A binder for this site on a eukaryotic E2 ubiquitin-conjugating enzyme must meet several kinds of chemistry at once: strands that mix polar and hydrophobic side chains, loops rich in aspartate, and a helix bearing glutamates and a tryptophan. Covering such a surface means displacing water without leaving buried polar groups unpaired. All structures and changes in binding described here are predicted rather than measured.

Target sequence: MSTPARKRLMRDFKRLQQDPPAGISGAPQDNNIMFWNAVIFGPDDTPWDGGTFKLTLQFMEDYPNKPPTVRFVSRMFHPNIYADGSICLDILQNQWSPIYDVAAILTSIQSLLCDPNPNSPANSEAARMFSENKREYNRRVREIVEQSWTAD

Starting binder, 89 residues: DEEIKRVRRKMMRFLKKYPLAIFPGDSGGITRPERLKKLIEEHPEVLKELDELLKEVLEARKKVSSKEVDRMVEMLEKLREEFKEVLNQ

A model of the two together, with the target as the first chain:
């Protein structure tokens, strides 16, 4: 029997297939539409260029009234991304709206990569480096990009 | 460097075309070997495309000394070995 959350996720998946945002890919796991794999590619001509960052999204039956839990599987070095891969992003927290779909979530996270929010530090080392030593920050990002190709 | 960017773009084009090759390990309710087998069944051209890409990245490695290119080779060689393993089952 199909629930409202599952029906909405089927629509989100169809929209993502028909009109995929650049540098975004996502799909439900074969036997669980409530749990998705996703990839965010680093934008061209940024320090993130070439990055192939894997994420998971866990939905609950109250979706779209509440956001999914989104977590990076890839190792990250970013002011707003915790060591365990969870993400400090307003639309996943207090600025969530049911009008956001999976494409909007992933696009917002991709945008966050190049535009850290100084008011939501999740990684103090990355936040400090971003503001005080951009050259070293970018070098660490390039290491993270390269790691995204080989790490699970 | 122009050569590094060229092969990076080619690798990114391949990965964007075949996201099943890069999704996390056993996620998706099936094992990674099962997922790669499904990819080959649905898109048998992936094997030829991977071989051609690996050849280009190896040629780039001869032209430039780059840690990034070395990492690309590592990724692509590992993926090719995984496909070979799946095909030998």
């Amino acid at each position: 029997m199909s629930t409202p959350a599952r029906k909405r996720l089927m629509r989100d998946f169809k929209r993502l297939q028909q009109d995929p945002p650049a540098g975004i890919s996502g799909a439900p796991q074969d036997n669980n539409i409530m749990f998705w794999n996703a990839v965010i590619f680093g934008p061209d001509d940024t320090p993130w260029d070439g990055g192939t960052f894997k994420l998971t999204l866990q939905f609950m039956e109250d979706y779209p009234n509440k956001p999914p839990t989104v977590r990076f599987v890839s190792r990250m070095f970013h002011p707003n991304i915790y060591a365990d891969g969870s993400i400090c992003l307003d639309i996943l927290q207090n600025q969530w709206s049911p009008i956001y779909d999976v494409a909007a979530i992933l696009t917002s996270i991709q945008s966050l990569l190049c535009d850290p929010n100084p008011n939501s530090p999740a990684n103090s080392e990355a936040a400090r480096m971003f503001s005080e030593n951009k050259r070293e920050y970018n070098r660490r990002v390039r290491e993270i990009v390269e790691q995204s190709w080989t790490a699970d | 460097d122009e050569e590094i960017k060229r092969v990076r773009r080619k690798m990114m084009r391949f990965l964007k075309k075949y996201p099943l090759a890069i999704f996390p390990g056993d996620s998706g309710g099936i094992t990674r070997p099962e997922r790669l087998k499904k990819l080959i069944e649905e898109h048998p051209e992936v094997l030829k495309e991977l071989d051609e890409l690996l050849k280009e990245v190896l040629e780039a490695r001869k032209k430039v000394s780059s840690k990034e290119v070395d990492r690309m080779v590592e990724m692509l060689e590992k993926l090719r070995e995984e496909f070979k393993e799946v095909l030998n089952q």

Each step makes one or more replacements in the template, the best binder obtained up to that point.

## Step 1: Positions 16, 24 and 75

For the variant combining Lys16 to Asn, Pro24 to Met and Met75 to Phe, predicted affinity falls sharply relative to the template. The original Lys16 lies against target Phe41, Pro24 against target Asn37, Lys54 and Val73, and Met75 against target Trp149. The variant cannot be placed reliably on the target, and no single replacement can be blamed.

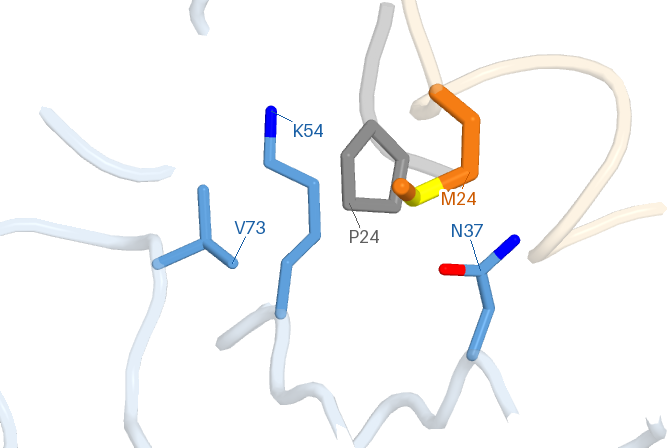
Pro24 to Met near target Asn37, Lys54 and Val73, with the old side chain gray, the new one orange and target residues blue. Each close-up shows one of several predicted models, with close polar atoms joined by dashes; the discussion ignores those that don't recur across predictions.

## Step 2: Position 20

Leu20 to Met counts as a gain in predicted binding and enters the template. Neither side chain at this helix 1 position touches the target steadily. Binder Met12 gains contact with target Thr52, and binder Phe23 with target Gly26, so the benefit may be indirect.

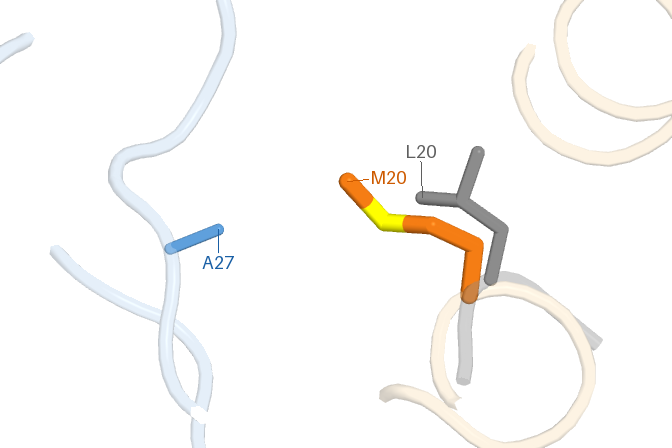
Leu20 to Met, shown with target Ala27.

## Step 3: Positions 9, 16 and 67

With Arg9 to Lys, Lys16 to Pro and Lys67 to Glu, the computed binding outlook is strongly negative. No dependable bound structure emerges. Possible causes include disturbing the salt bridges from Arg9 to target Asp44, Asp45 and Asp49, distorting helix 1 with proline, and bringing a negative charge near target Glu146.

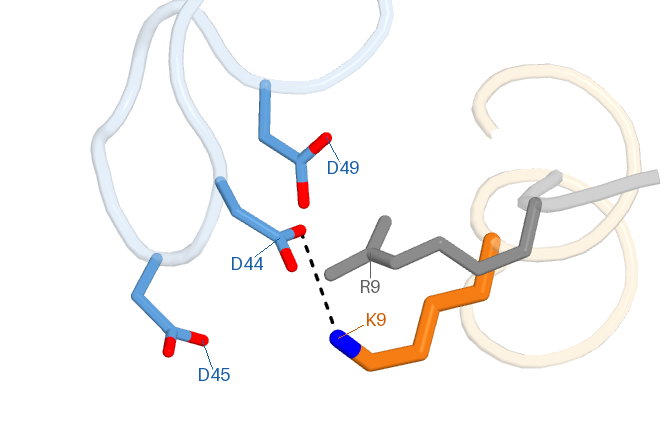
Arg9 to Lys, shown with target Asp44, Asp45 and Asp49.

## Step 4: Position 78

Calculations indicate that Lys78 to Leu is roughly neutral toward complex formation. The lysine, on helix 4, only grazes target Ala151, and leucine finds no lasting partner, as befits a peripheral position. Binder Arg9 loses its salt bridge to target Asp44 at no evident net cost. The template keeps Lys78.

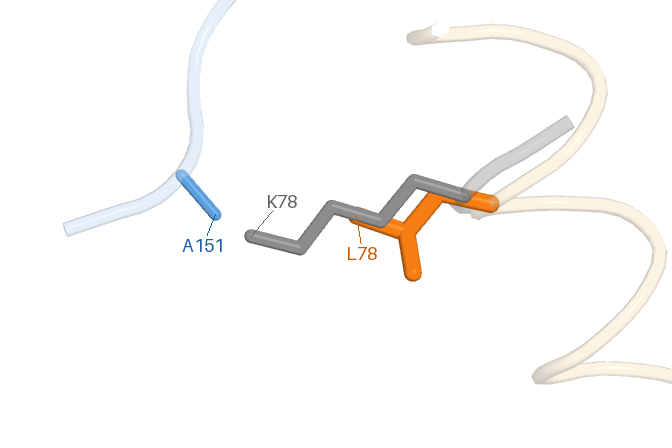
Lys78 to Leu, shown with target Ala151.

## Step 5: Position 71

Arg71 to His is expected to be detrimental to binding. From helix 4, arginine forms a salt bridge with target Glu146 and rests on target Trp149. Histidine touches both, but a hydrogen bond replaces the salt bridge, and binder Met12 loses target Thr52. A shorter, largely uncharged side chain probably complements the glutamate less well.

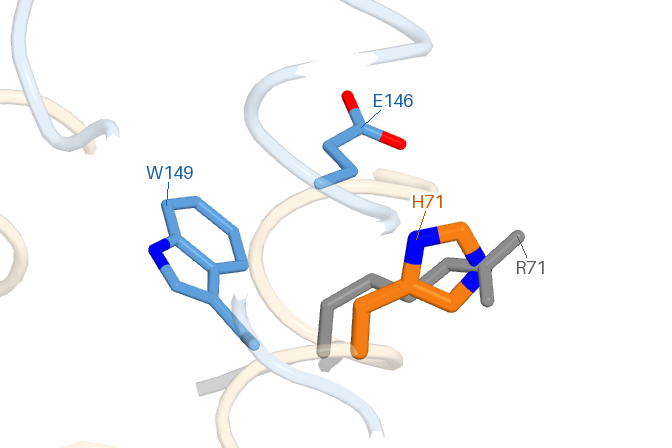
Arg71 to His, shown with target Glu146 and Trp149.

## Step 6: Position 67

Lys67 to Arg stabilizes the modelled complex and is carried forward. Lysine scarcely reaches target Glu146 from helix 4, whereas arginine forms a salt bridge with it. The longer side chain and its broad guanidinium group plausibly close the gap.

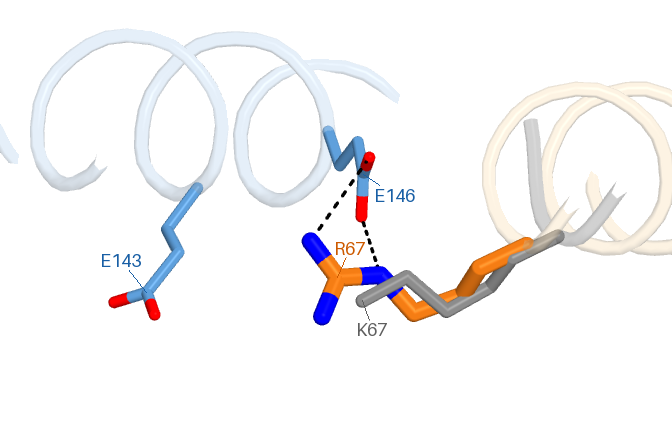
Lys67 to Arg, shown with target Glu143 and Glu146.

## Step 7: Positions 12, 23 and 27

For Met12 to Gln, Phe23 to His and Ser27 to Tyr together, computed affinity drops steeply. In the template, Met12 covers target Phe41, Gly50 and Thr52, Phe23 meets target Gly26 and Asn37 through Val39, and Ser27 has a backbone hydrogen bond with target Gln29. The variant's placement is uncertain. Added polarity over the strands may be costly, although the bulky tyrosine could also contribute.

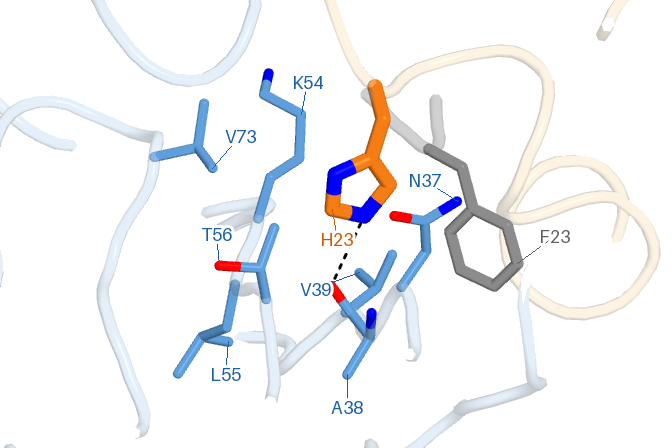
Phe23 to His, shown with target residues including Asn37, Ala38, Val39 and Lys54.

## Step 8: Position 75

Met75 to Gln amounts to a large loss in predicted binding. Methionine sits against target Trp149, which glutamine hardly contacts, suggesting that a polar amide suits this aromatic surface poorly. Binder Lys5, Arg9 and Gly28 also lose interactions with target Asp45, Asp44 and Gln29, respectively.

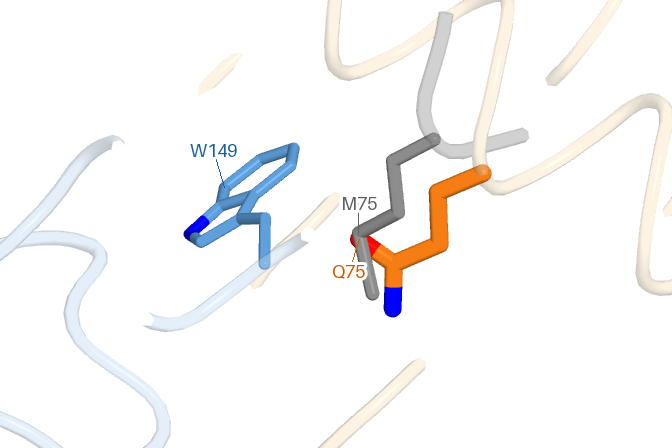
Met75 to Gln, shown with target Trp149.

## Step 9: Positions 16, 24 and 67

For Lys16 to Glu, Pro24 to Gln and Arg67 to Glu, the predicted binding outlook is much poorer. The template's Lys16 contacts target Phe41, Pro24 contacts target Asn37 and Lys54, and Arg67 pairs with target Glu146. Two charge reversals facing an acidic site could be repulsive, but the variant yields no trustworthy complex and the replacements cannot be separated.

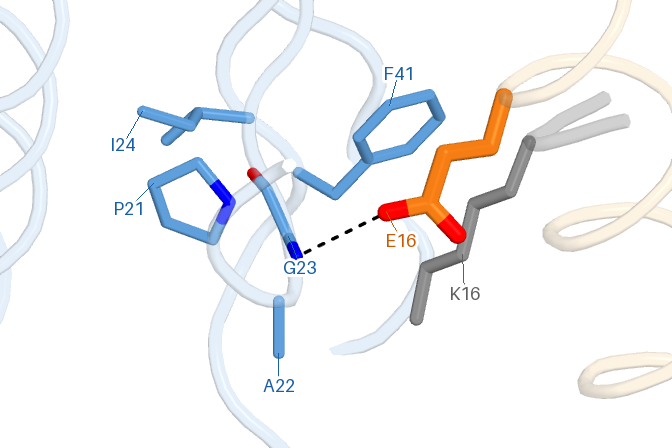
Lys16 to Glu, shown with target Pro21 through Ile24 and Phe41.

## Step 10: Position 8

Calculations indicate that Arg8 to Lys strongly disfavors complex formation. On helix 1, arginine lies along target Asp49 and Gly50 and forms a salt bridge with the aspartate. Lysine instead hydrogen bonds to that residue's backbone and touches target Trp149, while binder Lys5 loses its pairing with target Asp45. Positive charge alone appears insufficient here.

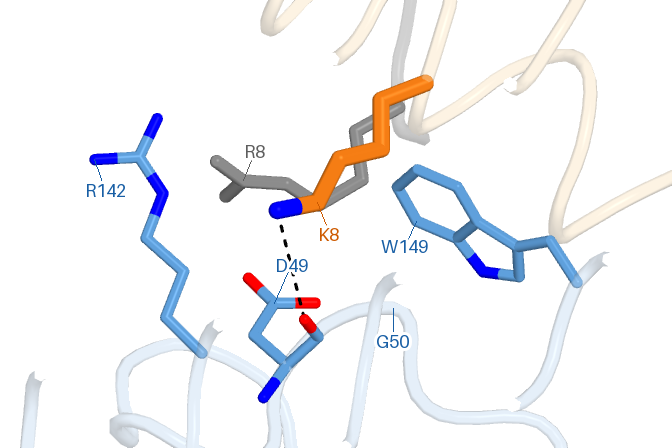
Arg8 to Lys, shown with target Asp49, Gly50, Arg142 and Trp149.

## Step 11: Position 19

Pro19 to Ala is expected to benefit binding and joins the template. Proline contacts target Ser25, whereas alanine meets target Phe41. Nearby packing rearranges: binder Met20 gains target Ser25 and Gly26, binder Phe23 takes over from Met12 on target Thr52, and binder Ile22 leaves target Val39. Restoring a backbone amide hydrogen may let helix 1 settle more favorably on the strands.

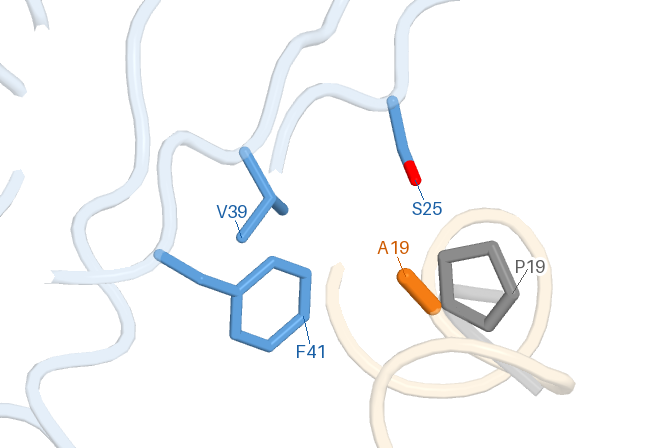
Pro19 to Ala, shown with target Ser25, Val39 and Phe41.

## Step 12: Position 8

Arg8 to Tyr is predicted to destabilize the complex severely. No reliable binding geometry remains to inspect. Tyrosine cannot reproduce the salt bridge to target Asp49, and together with the lysine result this suggests that both the charge and the shape of arginine matter.

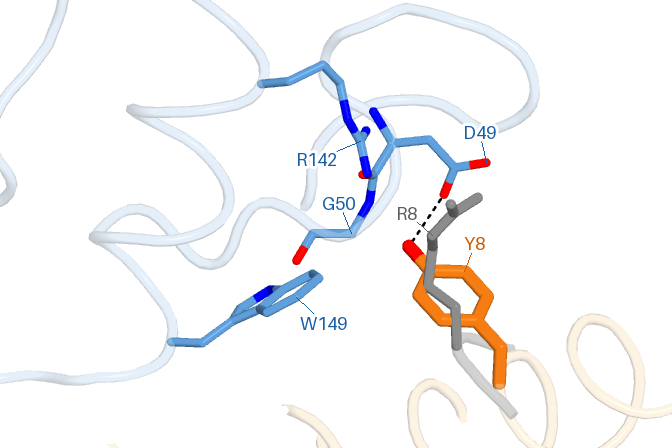
Arg8 to Tyr, shown with target Asp49, Gly50, Arg142 and Trp149.

## Step 13: Positions 28, 71 and 78

With Gly28 to Ala, Arg71 to Phe and Lys78 to Arg, modelled affinity falls far below the template's. Loop residue 28 goes from brushing target Gln29 through Asn31 to contacting target Phe13, implying a shifted binder. Position 78 remains disengaged. Phe71 still meets target Trp149, but binder Met11 and Met72 no longer do. Reduced coverage of the tryptophan may explain the loss, whichever replacement causes it.

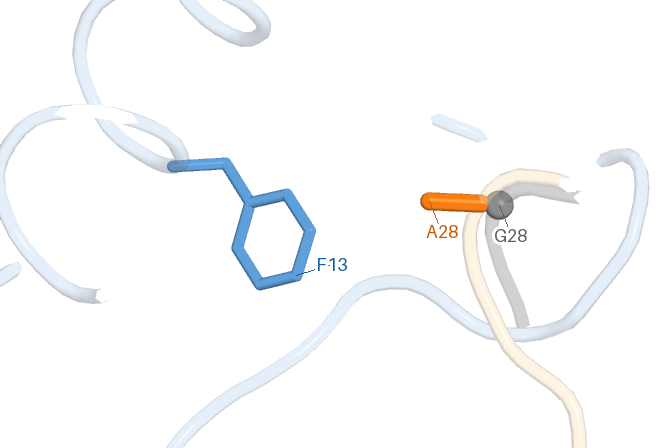
Gly28 to Ala near target Phe13, with the old binder superimposed on the new pose.

## Step 14: Position 68

Glu68 to Asp rates as a major setback for predicted binding. Both residues, on helix 4, pair with target Arg142, touch target Trp149 and lie near the like charge of target Glu146. Aspartate is one methylene shorter, but the contacts do not explain the result.

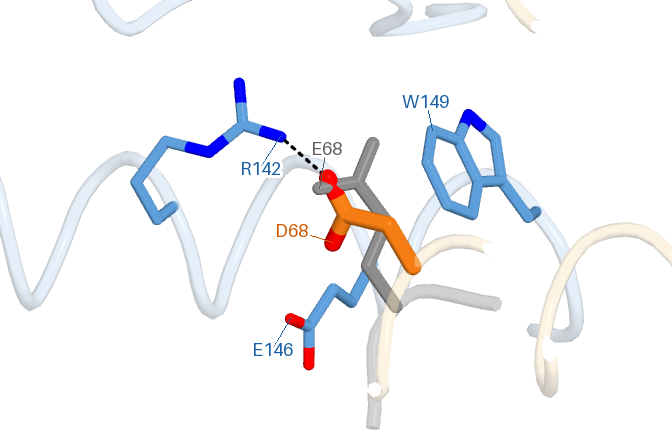
Glu68 to Asp, shown with target Arg142, Glu146 and Trp149.

## Step 15: Position 23

For Phe23 to Leu, the computed binding outlook is about neutral, and the template is unchanged. Leucine retains target Thr52 and Lys54 but gives up target Val39, which binder Ala19 now touches. An aromatic ring seems dispensable when the side chain stays hydrophobic.

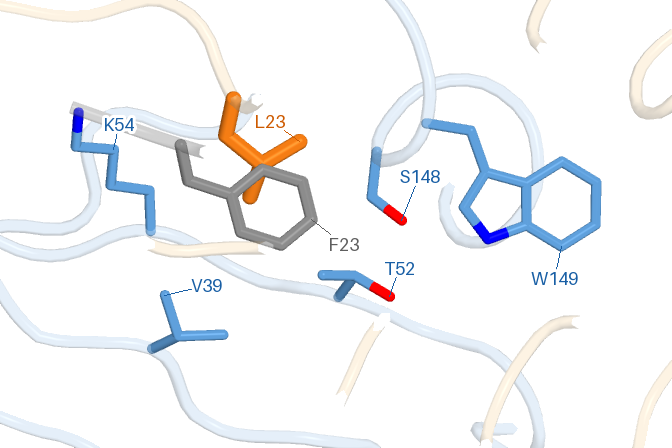
Phe23 to Leu, shown with target residues including Val39, Thr52 and Lys54.

## Step 16: Position 68

By calculation, Glu68 to Pro greatly disfavors complex formation. Proline contacts target Glu146 but lacks the glutamate's salt bridge to target Arg142 and its packing against target Trp149. These losses, perhaps with strain in helix 4, apparently outweigh any relief of charge repulsion.

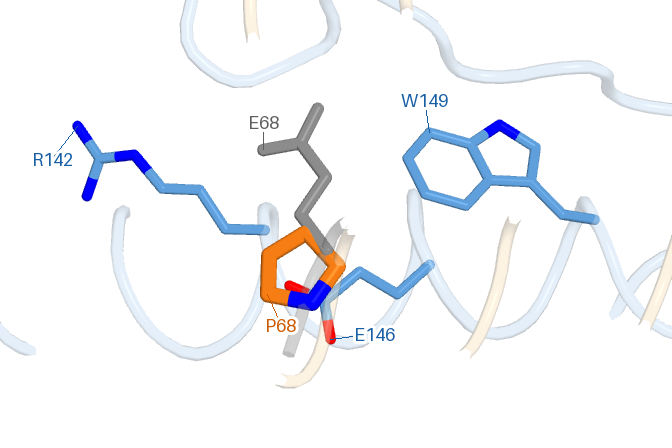
Glu68 to Pro, shown with target Arg142, Glu146 and Trp149.

## Step 17: Positions 23, 25 and 75

Together, Phe23 to Leu, Gly25 to Glu and Met75 to Ala are expected to benefit binding, and all are retained. Loop residue 25, previously without a steady partner, forms a salt bridge with target Lys54. Leu23 keeps target Val39, Thr52 and Lys54 and adds Phe41, while the small, nonpolar Ala75 still meets target Trp149. Since Leu23 alone is neutral, the salt bridge is a plausible contributor, but its effect is not isolated.

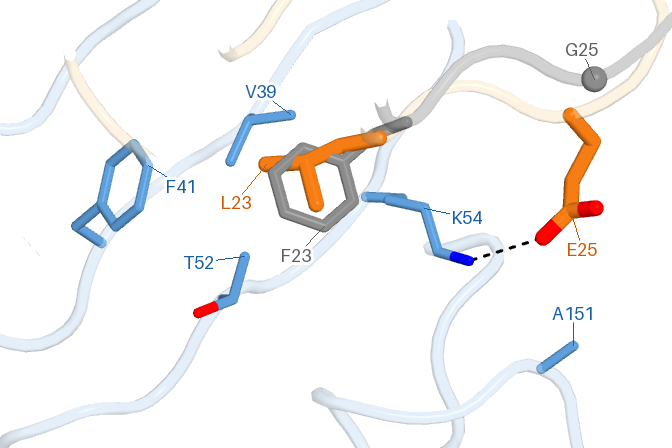
Phe23 to Leu and Gly25 to Glu, shown with target Val39, Phe41, Thr52, Lys54 and Ala151.

## Resulting design and site preferences

The best design comes from step 17 and is predicted to bind far better than the starting binder. It carries Ala19, Met20, Leu23, Glu25, Arg67 and Ala75.

Final sequence: DEEIKRVRRKMMRFLKKYAMAILPEDSGGITRPERLKKLIEEHPEVLKELDELLKEVLEARKKVSSREVDRMVEALEKLREEFKEVLNQ

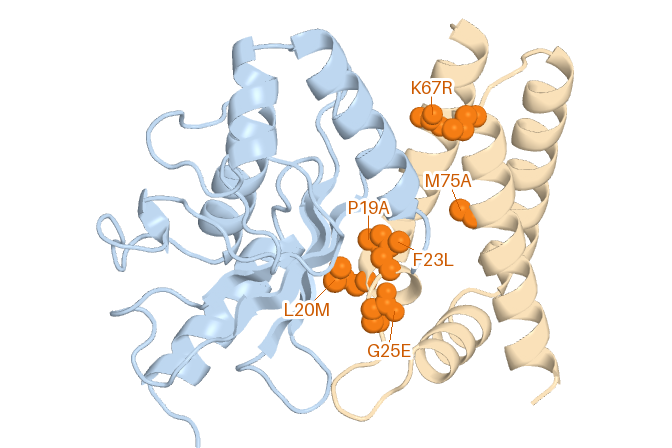
The final complex, with the target pale blue, the binder pale orange and side chains that differ from the start as orange spheres.

At the target's acidic loop (Asp44, Asp45 and Asp49), the predictions favor basic binder residues: Lys5, Arg9 and specifically arginine at position 8. Over the target strands around Val39 and Phe41, they favor nonpolar packing from binder Leu15, Ala19, Met20 and either leucine or phenylalanine at 23, with binder Glu25 pairing with target Lys54 alongside.

Target Trp149 is best served in these models by binder Met11, Glu68, Arg71, Met72 and a nonpolar methionine or alanine at 75, with binder Arg67 reaching target Glu146. The predictions argue against lysine or tyrosine at binder position 8, proline at 19, aspartate or proline at 68, histidine at 71 and glutamine at 75. Even replacements that preserve charge can shift predicted binding substantially, so side-chain reach and shape deserve as much attention as charge.